User: What surface of the twitching motility protein PilT does this antibody Fv cover?

Target: MISIIAGPKGSGKTKKLINMANKDVESSKGNVIFVDDDKRHMYDLRHDLRFISMDEYPLKNADEFFGFLCGILSNDYDINKIYIDGLFKVMQANHDDIPKFIDKLKSISESYNIDFIMTISCTKNELNEDMHQYLI

Starting Fv: VH: QVQLVQSGAEVKKPGSSVKVSCKASGGTLTGYYIHWVRQAPGQGLEWIGRISPDRGTTNYNQKFKGRATITADKSTSTAYMELSSLRSEDTAVYYCARVPIFSVDDSDYWGQGTLVTVSS VL: QIQLTQSPSSLSASVGDRVTITCSASSSVLLVYWYQQKPGKAPKAWIYYADWLESGVPSRFSGSGSGTDYTLTISSLQPEDFATYYCQQRRRFPFTFGGGTKVEIK

In silico complex, binder last:
């Protein structure tokens, strides 16, 4: 399942996502992944979360980020949830790329029974209306 | 502060239809959903459905699909919910609520409610 | 559809008591929304995203929880807190509410 928390910078989305991930890993039957654009929040996350900092990888676009996610999944069949903080930053793309990326991600989510929970920093005008179905 | 003003109470016979209006004043429908929720006497809240006035798209609770029709008119900032084939079990207070698309941006605001009584 | 079970359905407590209301989902909902409803009035948004207070909500209220299990807590019950509290999930259609918890002052 795909879930999105959207809002402007400084609205507290990252803190909310971190709290959700930390509580989730306490009761999770499978592995929980947390993806961020840098390491600023690494020490706020529990040790049993698998933290990934995208600033360590020279990705250029959404297709490369999708391929990166597929690489993670192919190496770990026990992953059941992936948290992605700051989707635009981690995939180095703009709001026009989001619908196509999410469609590909939805296919993976359904095939492998993985929840993707993401934050997006944007205004209402910047988010494509097709993404409203995933907002929580 | 936005206010949602709903149409007045109605008394209906079984098998008829009711159309409840919900007018937003002091605010806009752009960037919001309009939800419809009912509450039978002494009971809890039941979600009927919602509309995106920006897109005109609707989502219904399957329990009401085929009987409920939700519409909106952005030019008048008014939403409507029509419920057909009324039964005595449809006696309830019907609420509209303006719900922000981004929950972090704003609060939900509810109308005062419209009592619909279905009696034979 | 996702069923939300609130406990207790009603309670009586004294002014100053600590009150805890639970909301249990039939499957994971990530977050819940809490509403306060006073008799004869429309519901009011109270807590969103499980643990963020709406503007004007007193700090004696708090929310917590994750996955399937959520709570609303009143640290020191006041006379104005007499109401029915509802949880709601918005992860899957149809959006569903808990059955409500009526809080009465002894």
């Amino acid at each position: 399942m795909i879930s999105i928390i959207a809002g402007p910078k400084g609205s507290g989305k990252t803190k909310k996502l971190i709290n959700m991930a930390n509580k989730d890993v306490e009761s999770s039957k499978g592995n929980v992944i947390f993806v961020d654009d840098d390491k600023r929040h690494m020490y706020d996350l529990r040790h049993d979360l698998r933290f990934i900092s995208m600033d360590e990888y020279p990705l250029k676009n959404a297709d490369e980020f999708f391929g990166f996610l597929c690489g993670i999944l192919s190496n770990d069949y026990d992953i059941n949830k992936i948290y992605i903080d700051g989707l635009f930053k981690v995939m180095q793309a703009n709001h026009d790329d989001i619908p196509k990326f999410i469609d590909k991600l939805k296919s993976i989510s359904e095939s492998y029974n993985i929840d993707f929970i993401m934050t997006i920093s944007c205004t209402k005008n910047e988010l494509n209306e097709d993404m409203h179905q995933y907002l929580i | 502060q936005v206010q949602l003003v709903q149409s007045g109470a109605e008394v209906k016979k079984p098998g008829s239809s009711v159309k409840v209006s919900c007018k937003a004043s002091g605010g806009t429908l752009t960037g919001y959903y309009i939800h419809w929720v009912r509450q039978a006497p002494g009971q809890g809240l039941e979600w009927i459905g919602r509309i995106s006035p920006d897109r005109g798209t609707t989502n219904y609770n399957q329990k009401f699909k085929g009987r409920a029709t939700i519409t909106a008119d952005k030019s008048t900032s008014t939403a409507y919910m029509e419920l057909s084939s009324l039964r005595s079990e449809d006696t309830a207070v019907y609420y509209c609520a303006r719900v922000p698309i981004f929950s972090v941006d704003d609060s939900d605001y509810w109308g005062q409610g419209t009592l619909v009584t279905v009696s034979s | 559809q996702i069923q939300l079970t609130q406990s207790p359905s009603s309670l009586s407590a004294s002014v100053g008591d600590r009150v805890t209301i639970t909301c249990s989902a039939s499957s994971s909902v990530l977050l819940v929304y809490w509403y306060q409803q006073k008799p004869g009035k429309a519901p009011k948004a109270w807590i969103y995203y499980a643990d963020w207070l709406e503007s004007g909500v007193p700090s004696r209220f708090s929310g917590s929880g994750s996955g399937t299990d959520y709570t609303l807590t009143i640290s020191s019950l006041q006379p104005e807190d007499f109401a029915t509290y509802y949880c709601q999930q918005r992860r899957r259609f149809p959006f569903t509410f808990g059955g409500g918890t009526k809080v009465e002052i002894k």

Advisor: The light chain covers a hydrophobic patch around target M20, I117 and I136, bordered by the charged K16 and D115. The heavy chain sets its F102 among target A6, L127, L135 and their neighbours, and reaches helical target residues E129 and H132. Numbering runs sequentially along each chain, without an antibody scheme. All structures and binding effects here are computed rather than measured.

User: Light-chain W52, in CDR-H2's light-chain counterpart CDR-L2, rests against target G12 and K16. How does W52L compare with the starting design in predicted affinity?

Advisor: It falls short, so the start remains the running best. The candidate has no reliable modelled pose, but leucine may be too small to replace the broad tryptophan ring.

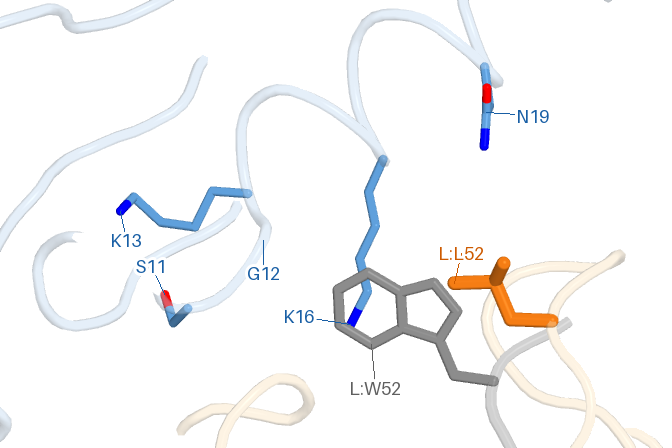
Light-chain W52L, with the old side chain gray, the new one orange, and target S11, G12, K13, K16 and N19 blue. Here and below, any dashes link polar atoms that lie close in one sampled model; only those that persist from model to model count as bonds in the text.

User: Light-chain L30 touches target M20 and I117, and light-chain W52 touches target G12 and K16. Is the binder improved by L30F/W52F?

Advisor: It appears not; predicted binding worsens sharply. The complex cannot be placed with confidence. Crowding at position 30 or reduced coverage at 52 could contribute, but the two edits cannot be separated.

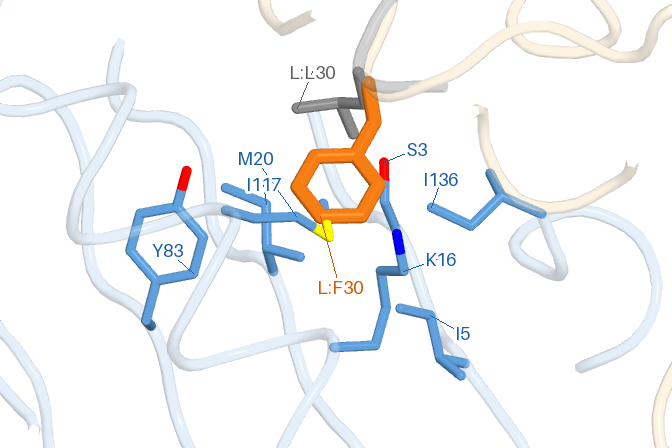
Light-chain L30F laid onto the earlier design's pose, near target M20, I117 and I136.

User: Light-chain L31, in CDR-L1, lies against target M20 and I136. Gain, loss or no change from L31A?

Advisor: A large predicted loss, with no dependable pose. Alanine's single methyl group probably leaves these hydrophobic target side chains poorly covered.

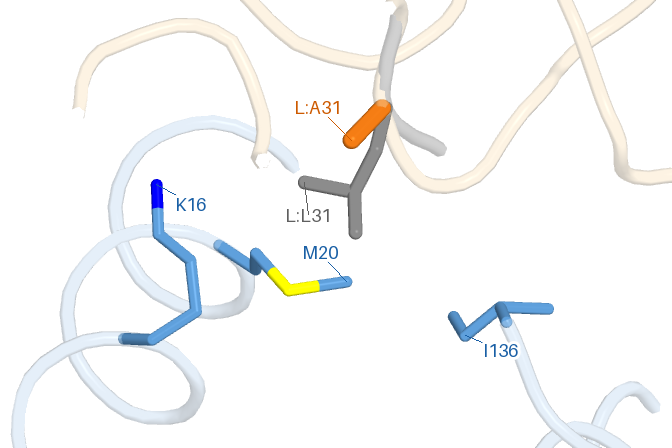
Light-chain L31A laid onto the earlier design's pose, with target K16, M20 and I136.

User: Heavy-chain G31, in CDR-H1, only grazes target K124. Is G31Y expected to give the target a stronger partner?

Advisor: Yes, a far stronger one by prediction, and it becomes the running best. The tyrosine lies against target K124 and H132, probably filling space that glycine leaves empty. Heavy-chain D106 gains a salt bridge to target K124, and light-chain R91 a hydrogen bond to target S3. Meanwhile, heavy-chain R55 loses its bridge to target E129, and heavy-chain F102 loses some packing.

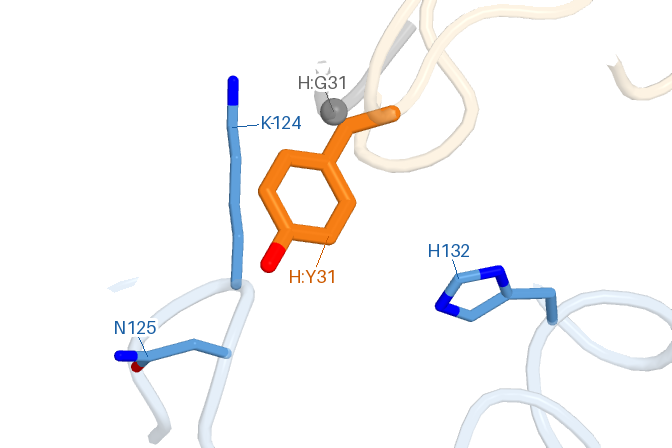
Heavy-chain G31Y beside target K124, N125 and H132.

User: Heavy-chain T57, in CDR-H2, makes no consistent target contact. Is the T57K version a better predicted binder than the running best?

Advisor: No, it is predicted to be much poorer. Lysine finds no steady partner either. Heavy-chain F102 gains packing, but heavy-chain Y31 loses target H132 and the bridge to target K124 disappears. The effect may be indirect; contacts at the edited position do not explain it.

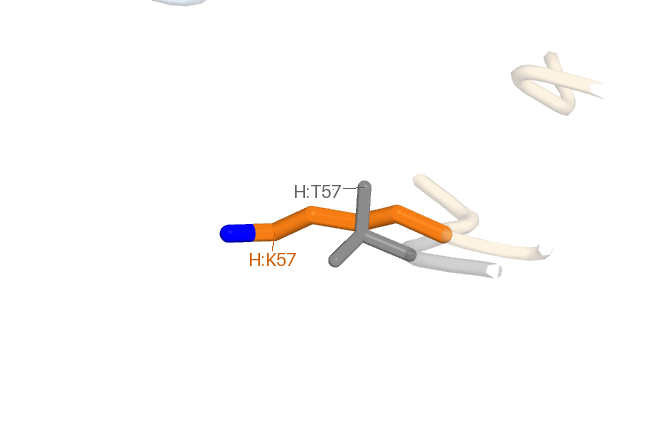
Heavy-chain T57K, with no target residue close enough to draw.

User: Heavy-chain S52, also in CDR-H2, has no lasting target contact. True or false: S52Y would cost some predicted binding.

Advisor: False; it gains predicted binding and joins G31Y in the running best. The ring reaches target E129 and H132, apparently spanning a gap that serine cannot. Heavy-chain R55 also recovers its bridge to target E129, while heavy-chain I101 and F102 pick up target K124 and G7, respectively.

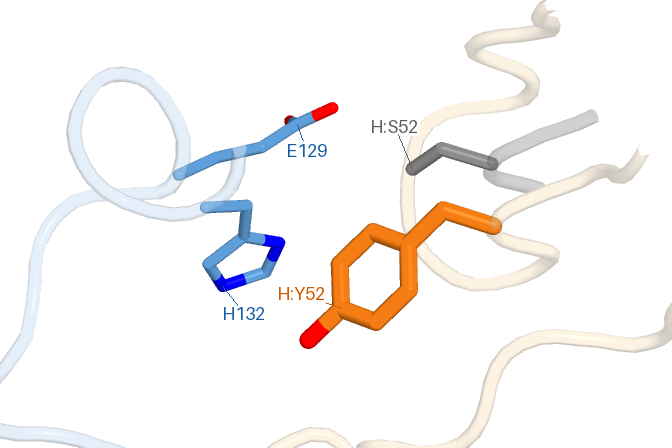
Heavy-chain S52Y beside target E129 and H132.

User: In CDR-H3, heavy-chain V104 touches target S11, and heavy-chain D105 touches target P8. How does V104T/D105L compare with the running best?

Advisor: Its computed affinity falls far short. Threonine hydrogen-bonds to the backbone of target A6, and leucine meets target P8 and K124. These contacts do not explain the drop, though losing either valine's nonpolar surface or aspartate's charge might.

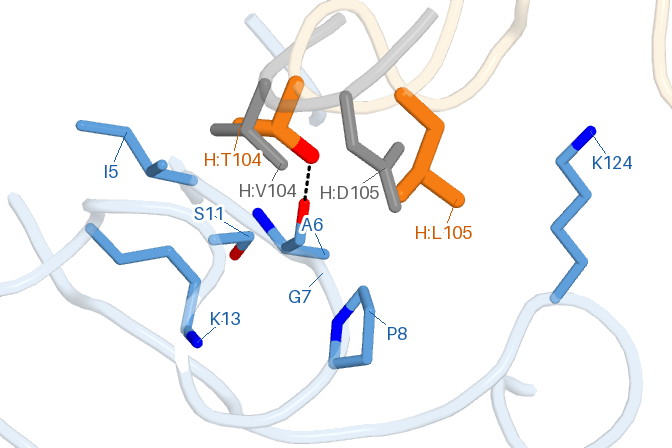
Heavy-chain V104T/D105L among target residues including A6, P8, S11 and K124.

User: Heavy-chain Y33 packs against and hydrogen-bonds to target H132, while light-chain W52 covers target G12 and K16. Is the binder improved by heavy-chain Y33K/light-chain W52E?

Advisor: It appears not; modelled binding worsens. The lysine holds no steady contact, and the glutamate trades packing for a salt bridge to target K16. Heavy-chain Y52 adds a hydrogen bond to the backbone of target H132. Losing either aromatic ring could outweigh these additions.

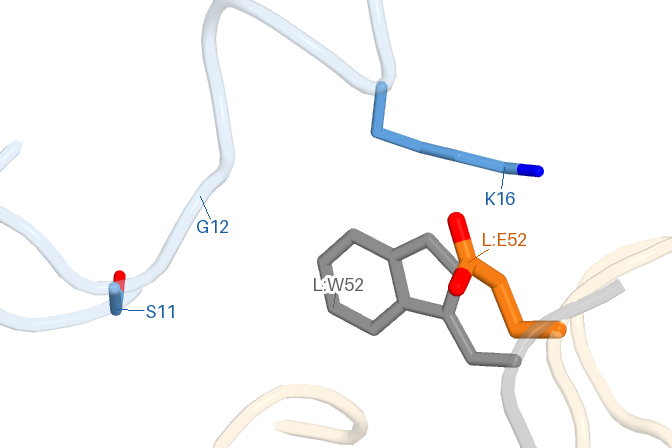
Light-chain W52E beside target S11, G12 and K16.

User: Gain, loss or no change from light-chain W52D alone, replacing that same ring over target G12 and K16?

Advisor: A predicted loss. Aspartate also bridges to target K16 but gives up the packing. Taken with leucine's result, this suggests that a broad, flat surface suits the site better than a smaller hydrophobe or a complementary charge.

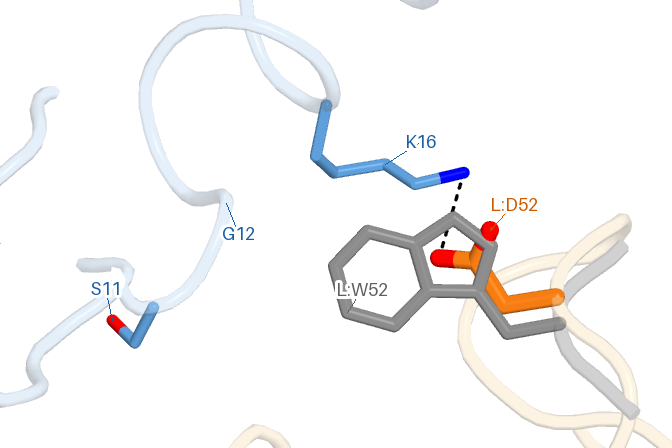
Light-chain W52D beside target S11, G12 and K16.

User: Heavy-chain D105 sits against target P8. Is D105F expected to make a stronger partner than the running best?

Advisor: No, a weaker one is predicted. Phenylalanine touches target G7, P8, T123 and K124, but heavy-chain I101 loses target K124, and heavy-chain F102 loses target G7 and C122. The ring may compete with its own loop neighbours, and the lost charge may matter too.

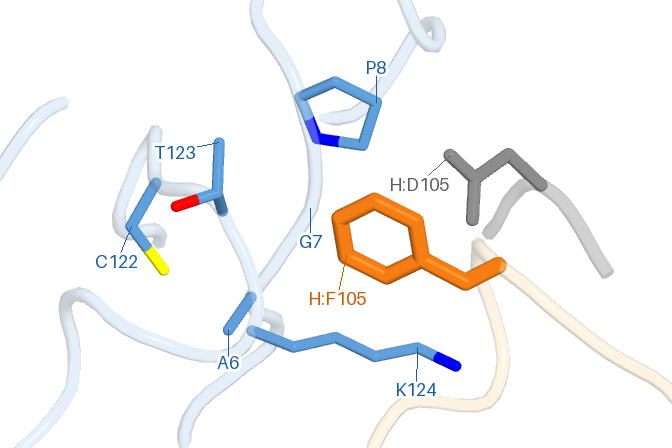
Heavy-chain D105F among target A6, G7, P8, C122, T123 and K124.

User: Heavy-chain R55 packs against target E129 and forms a salt bridge with it, while heavy-chain S103 just brushes target I136. Is the R55S/S103K version a better predicted binder?

Advisor: Yes, it is predicted to be better, and both edits enter the running best. The serine hydrogen-bonds to target E129, while the lysine still only skims target I136. Heavy-chain V104 gains contact with target I5, and heavy-chain D105 with target S11. A compact partner for target E129 or a resettled CDR-H3 could be responsible, so neither edit gets sole credit.

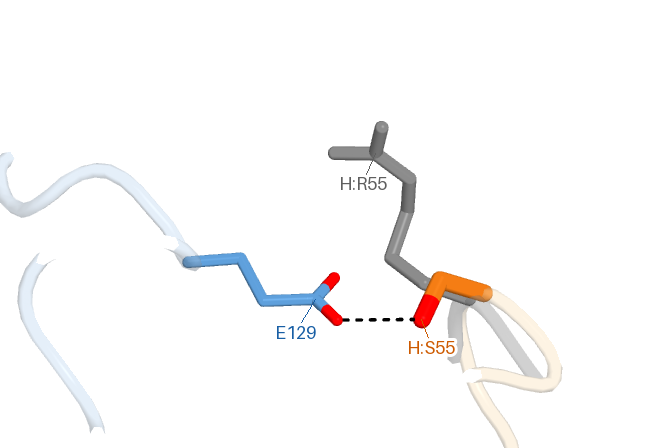
Heavy-chain R55S beside target E129.

User: Heavy-chain T57 now hydrogen-bonds to target E129. True or false: T57V would cost some predicted binding.

Advisor: False; predicted binding is about the same, and the running best keeps threonine. Valine has a similar shape but no hydroxyl, and it scarcely reaches target E129, so that hydrogen bond seems to contribute little.

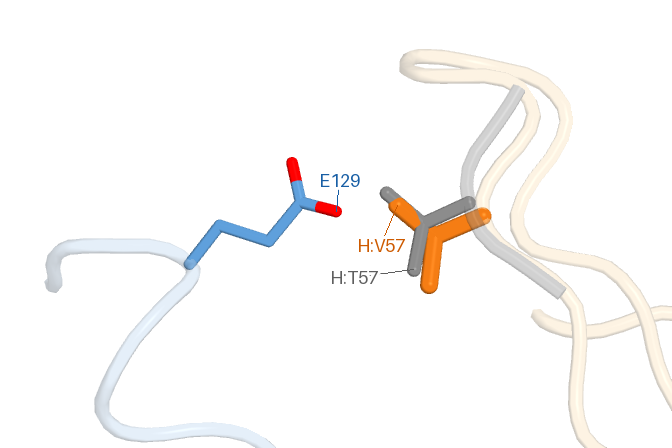
Heavy-chain T57V beside target E129.

User: Light-chain D51 forms salt bridges with target K16 and K23, and heavy-chain T57 bonds to target E129. How does heavy-chain T57R/light-chain D51F compare with the running best?

Advisor: It falls far short in predicted affinity, and no trustworthy pose emerges. Phenylalanine cannot form those salt bridges, while arginine puts a long, positive side chain where lysine fares badly. Either could be at fault.

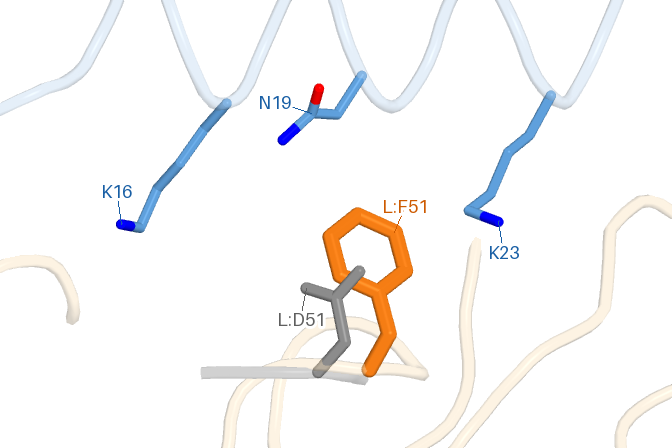
Light-chain D51F beside target K16, N19 and K23.

User: Heavy-chain Y31 now rests on target K124 and N125. Is the binder improved by Y31F?

Advisor: It appears not; predicted binding hardly changes, and tyrosine stays. Phenylalanine touches the same residues, suggesting that the ring matters more than the hydroxyl.

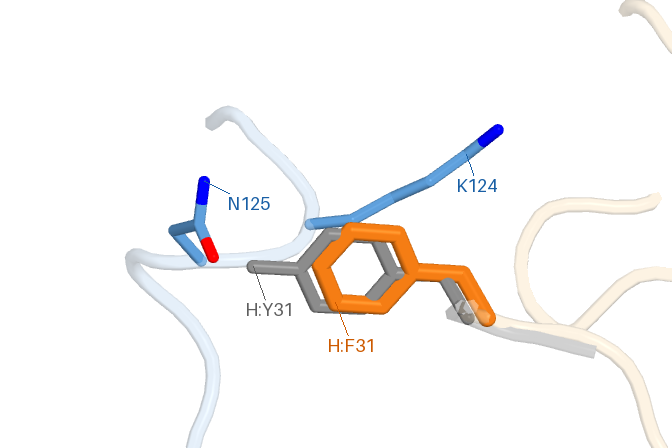
Heavy-chain Y31F beside target K124 and N125.

User: Gain, loss or no change from light-chain D51F alone, replacing the partner of target K16 and K23?

Advisor: A large predicted loss, so this edit is damaging even without heavy-chain T57R. The pose is uncertain, but the likely cost is leaving the target lysines without their countercharge.

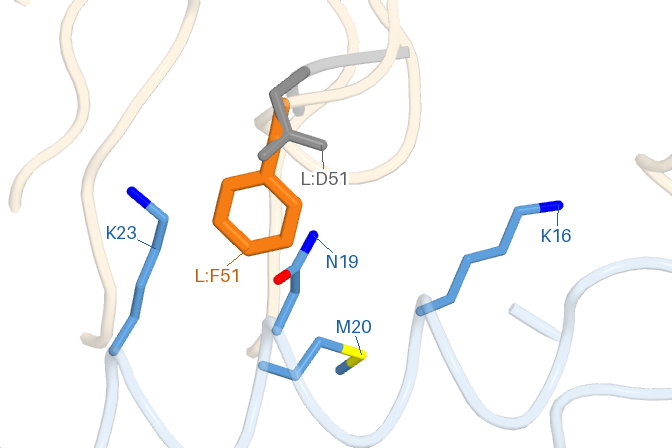
Light-chain D51F near target K16, N19, M20 and K23.

User: Heavy-chain Y52 lies against target E129 and H132, and light-chain D51 pairs with target K16 and K23. Is the heavy-chain Y52D/light-chain D51F candidate a better predicted binder than the running best?

Advisor: No, it is predicted to be far poorer, with no settled pose. The new aspartate might repel target E129, but light-chain D51F causes a large drop alone, so the heavy-chain edit's share is unknown.

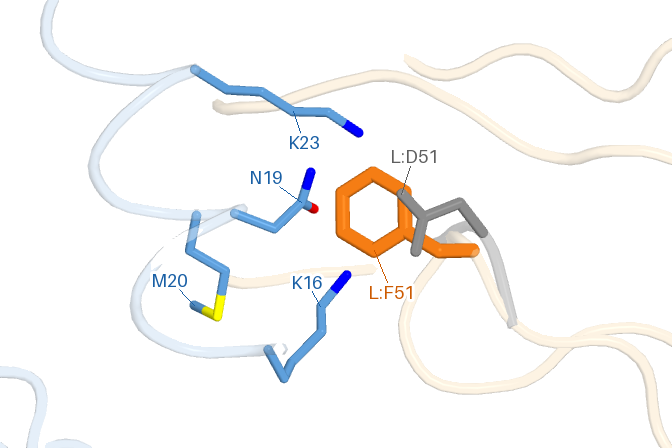
Light-chain D51F laid onto the earlier design's pose, near target K16, N19, M20 and K23.

User: Which design is best overall, and what does this target want from a binder?

Advisor: The best carries heavy-chain G31Y/S52Y/R55S/S103K with an unchanged light chain. It is predicted to bind far better than the start, and its interface is modelled with confidence.

Final Fv: VH: QVQLVQSGAEVKKPGSSVKVSCKASGGTLTYYYIHWVRQAPGQGLEWIGRIYPDSGTTNYNQKFKGRATITADKSTSTAYMELSSLRSEDTAVYYCARVPIFKVDDSDYWGQGTLVTVSS VL: QIQLTQSPSSLSASVGDRVTITCSASSSVLLVYWYQQKPGKAPKAWIYYADWLESGVPSRFSGSGSGTDYTLTISSLQPEDFATYYCQQRRRFPFTFGGGTKVEIK

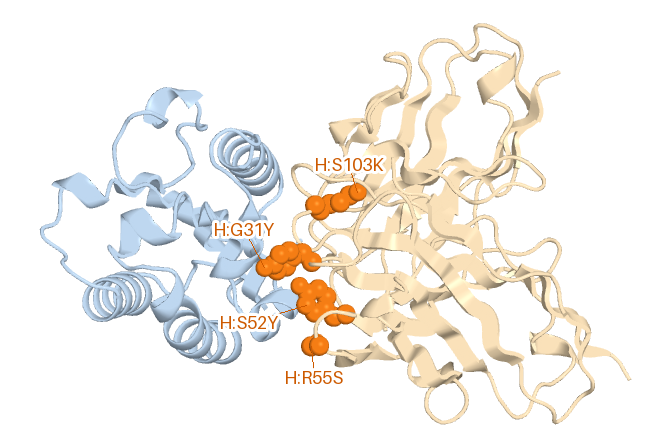
The whole final complex, with the target pale blue, the binder pale orange, and side chains that differ from the start as orange spheres.

On the heavy chain, the predictions favor aromatic rings against target K124, N125, E129 and H132: tyrosine or phenylalanine at position 31 and tyrosine at 52, alongside the existing Y33. Heavy-chain S55 and K103 are favored as a pair, and position 57 accepts a compact threonine or valine. Heavy-chain I101 and F102 supply packing, and light-chain R91 pairs with target D115, though no candidate tests these positions.

On the light chain, the predictions favor keeping leucine at 31, and probably at 30, against target M20. They also favor the acidic light-chain D51 facing target K16 and K23, and the broad light-chain W52 over target G12 and K16.

They argue against shrinking light-chain L31 or W52, exchanging light-chain D51 for a hydrophobic ring, putting lysine at heavy-chain 57, or adding hydrophobic bulk at heavy-chain 105. A new salt bridge or extra contact is not expected to help here when it comes at the cost of existing packing.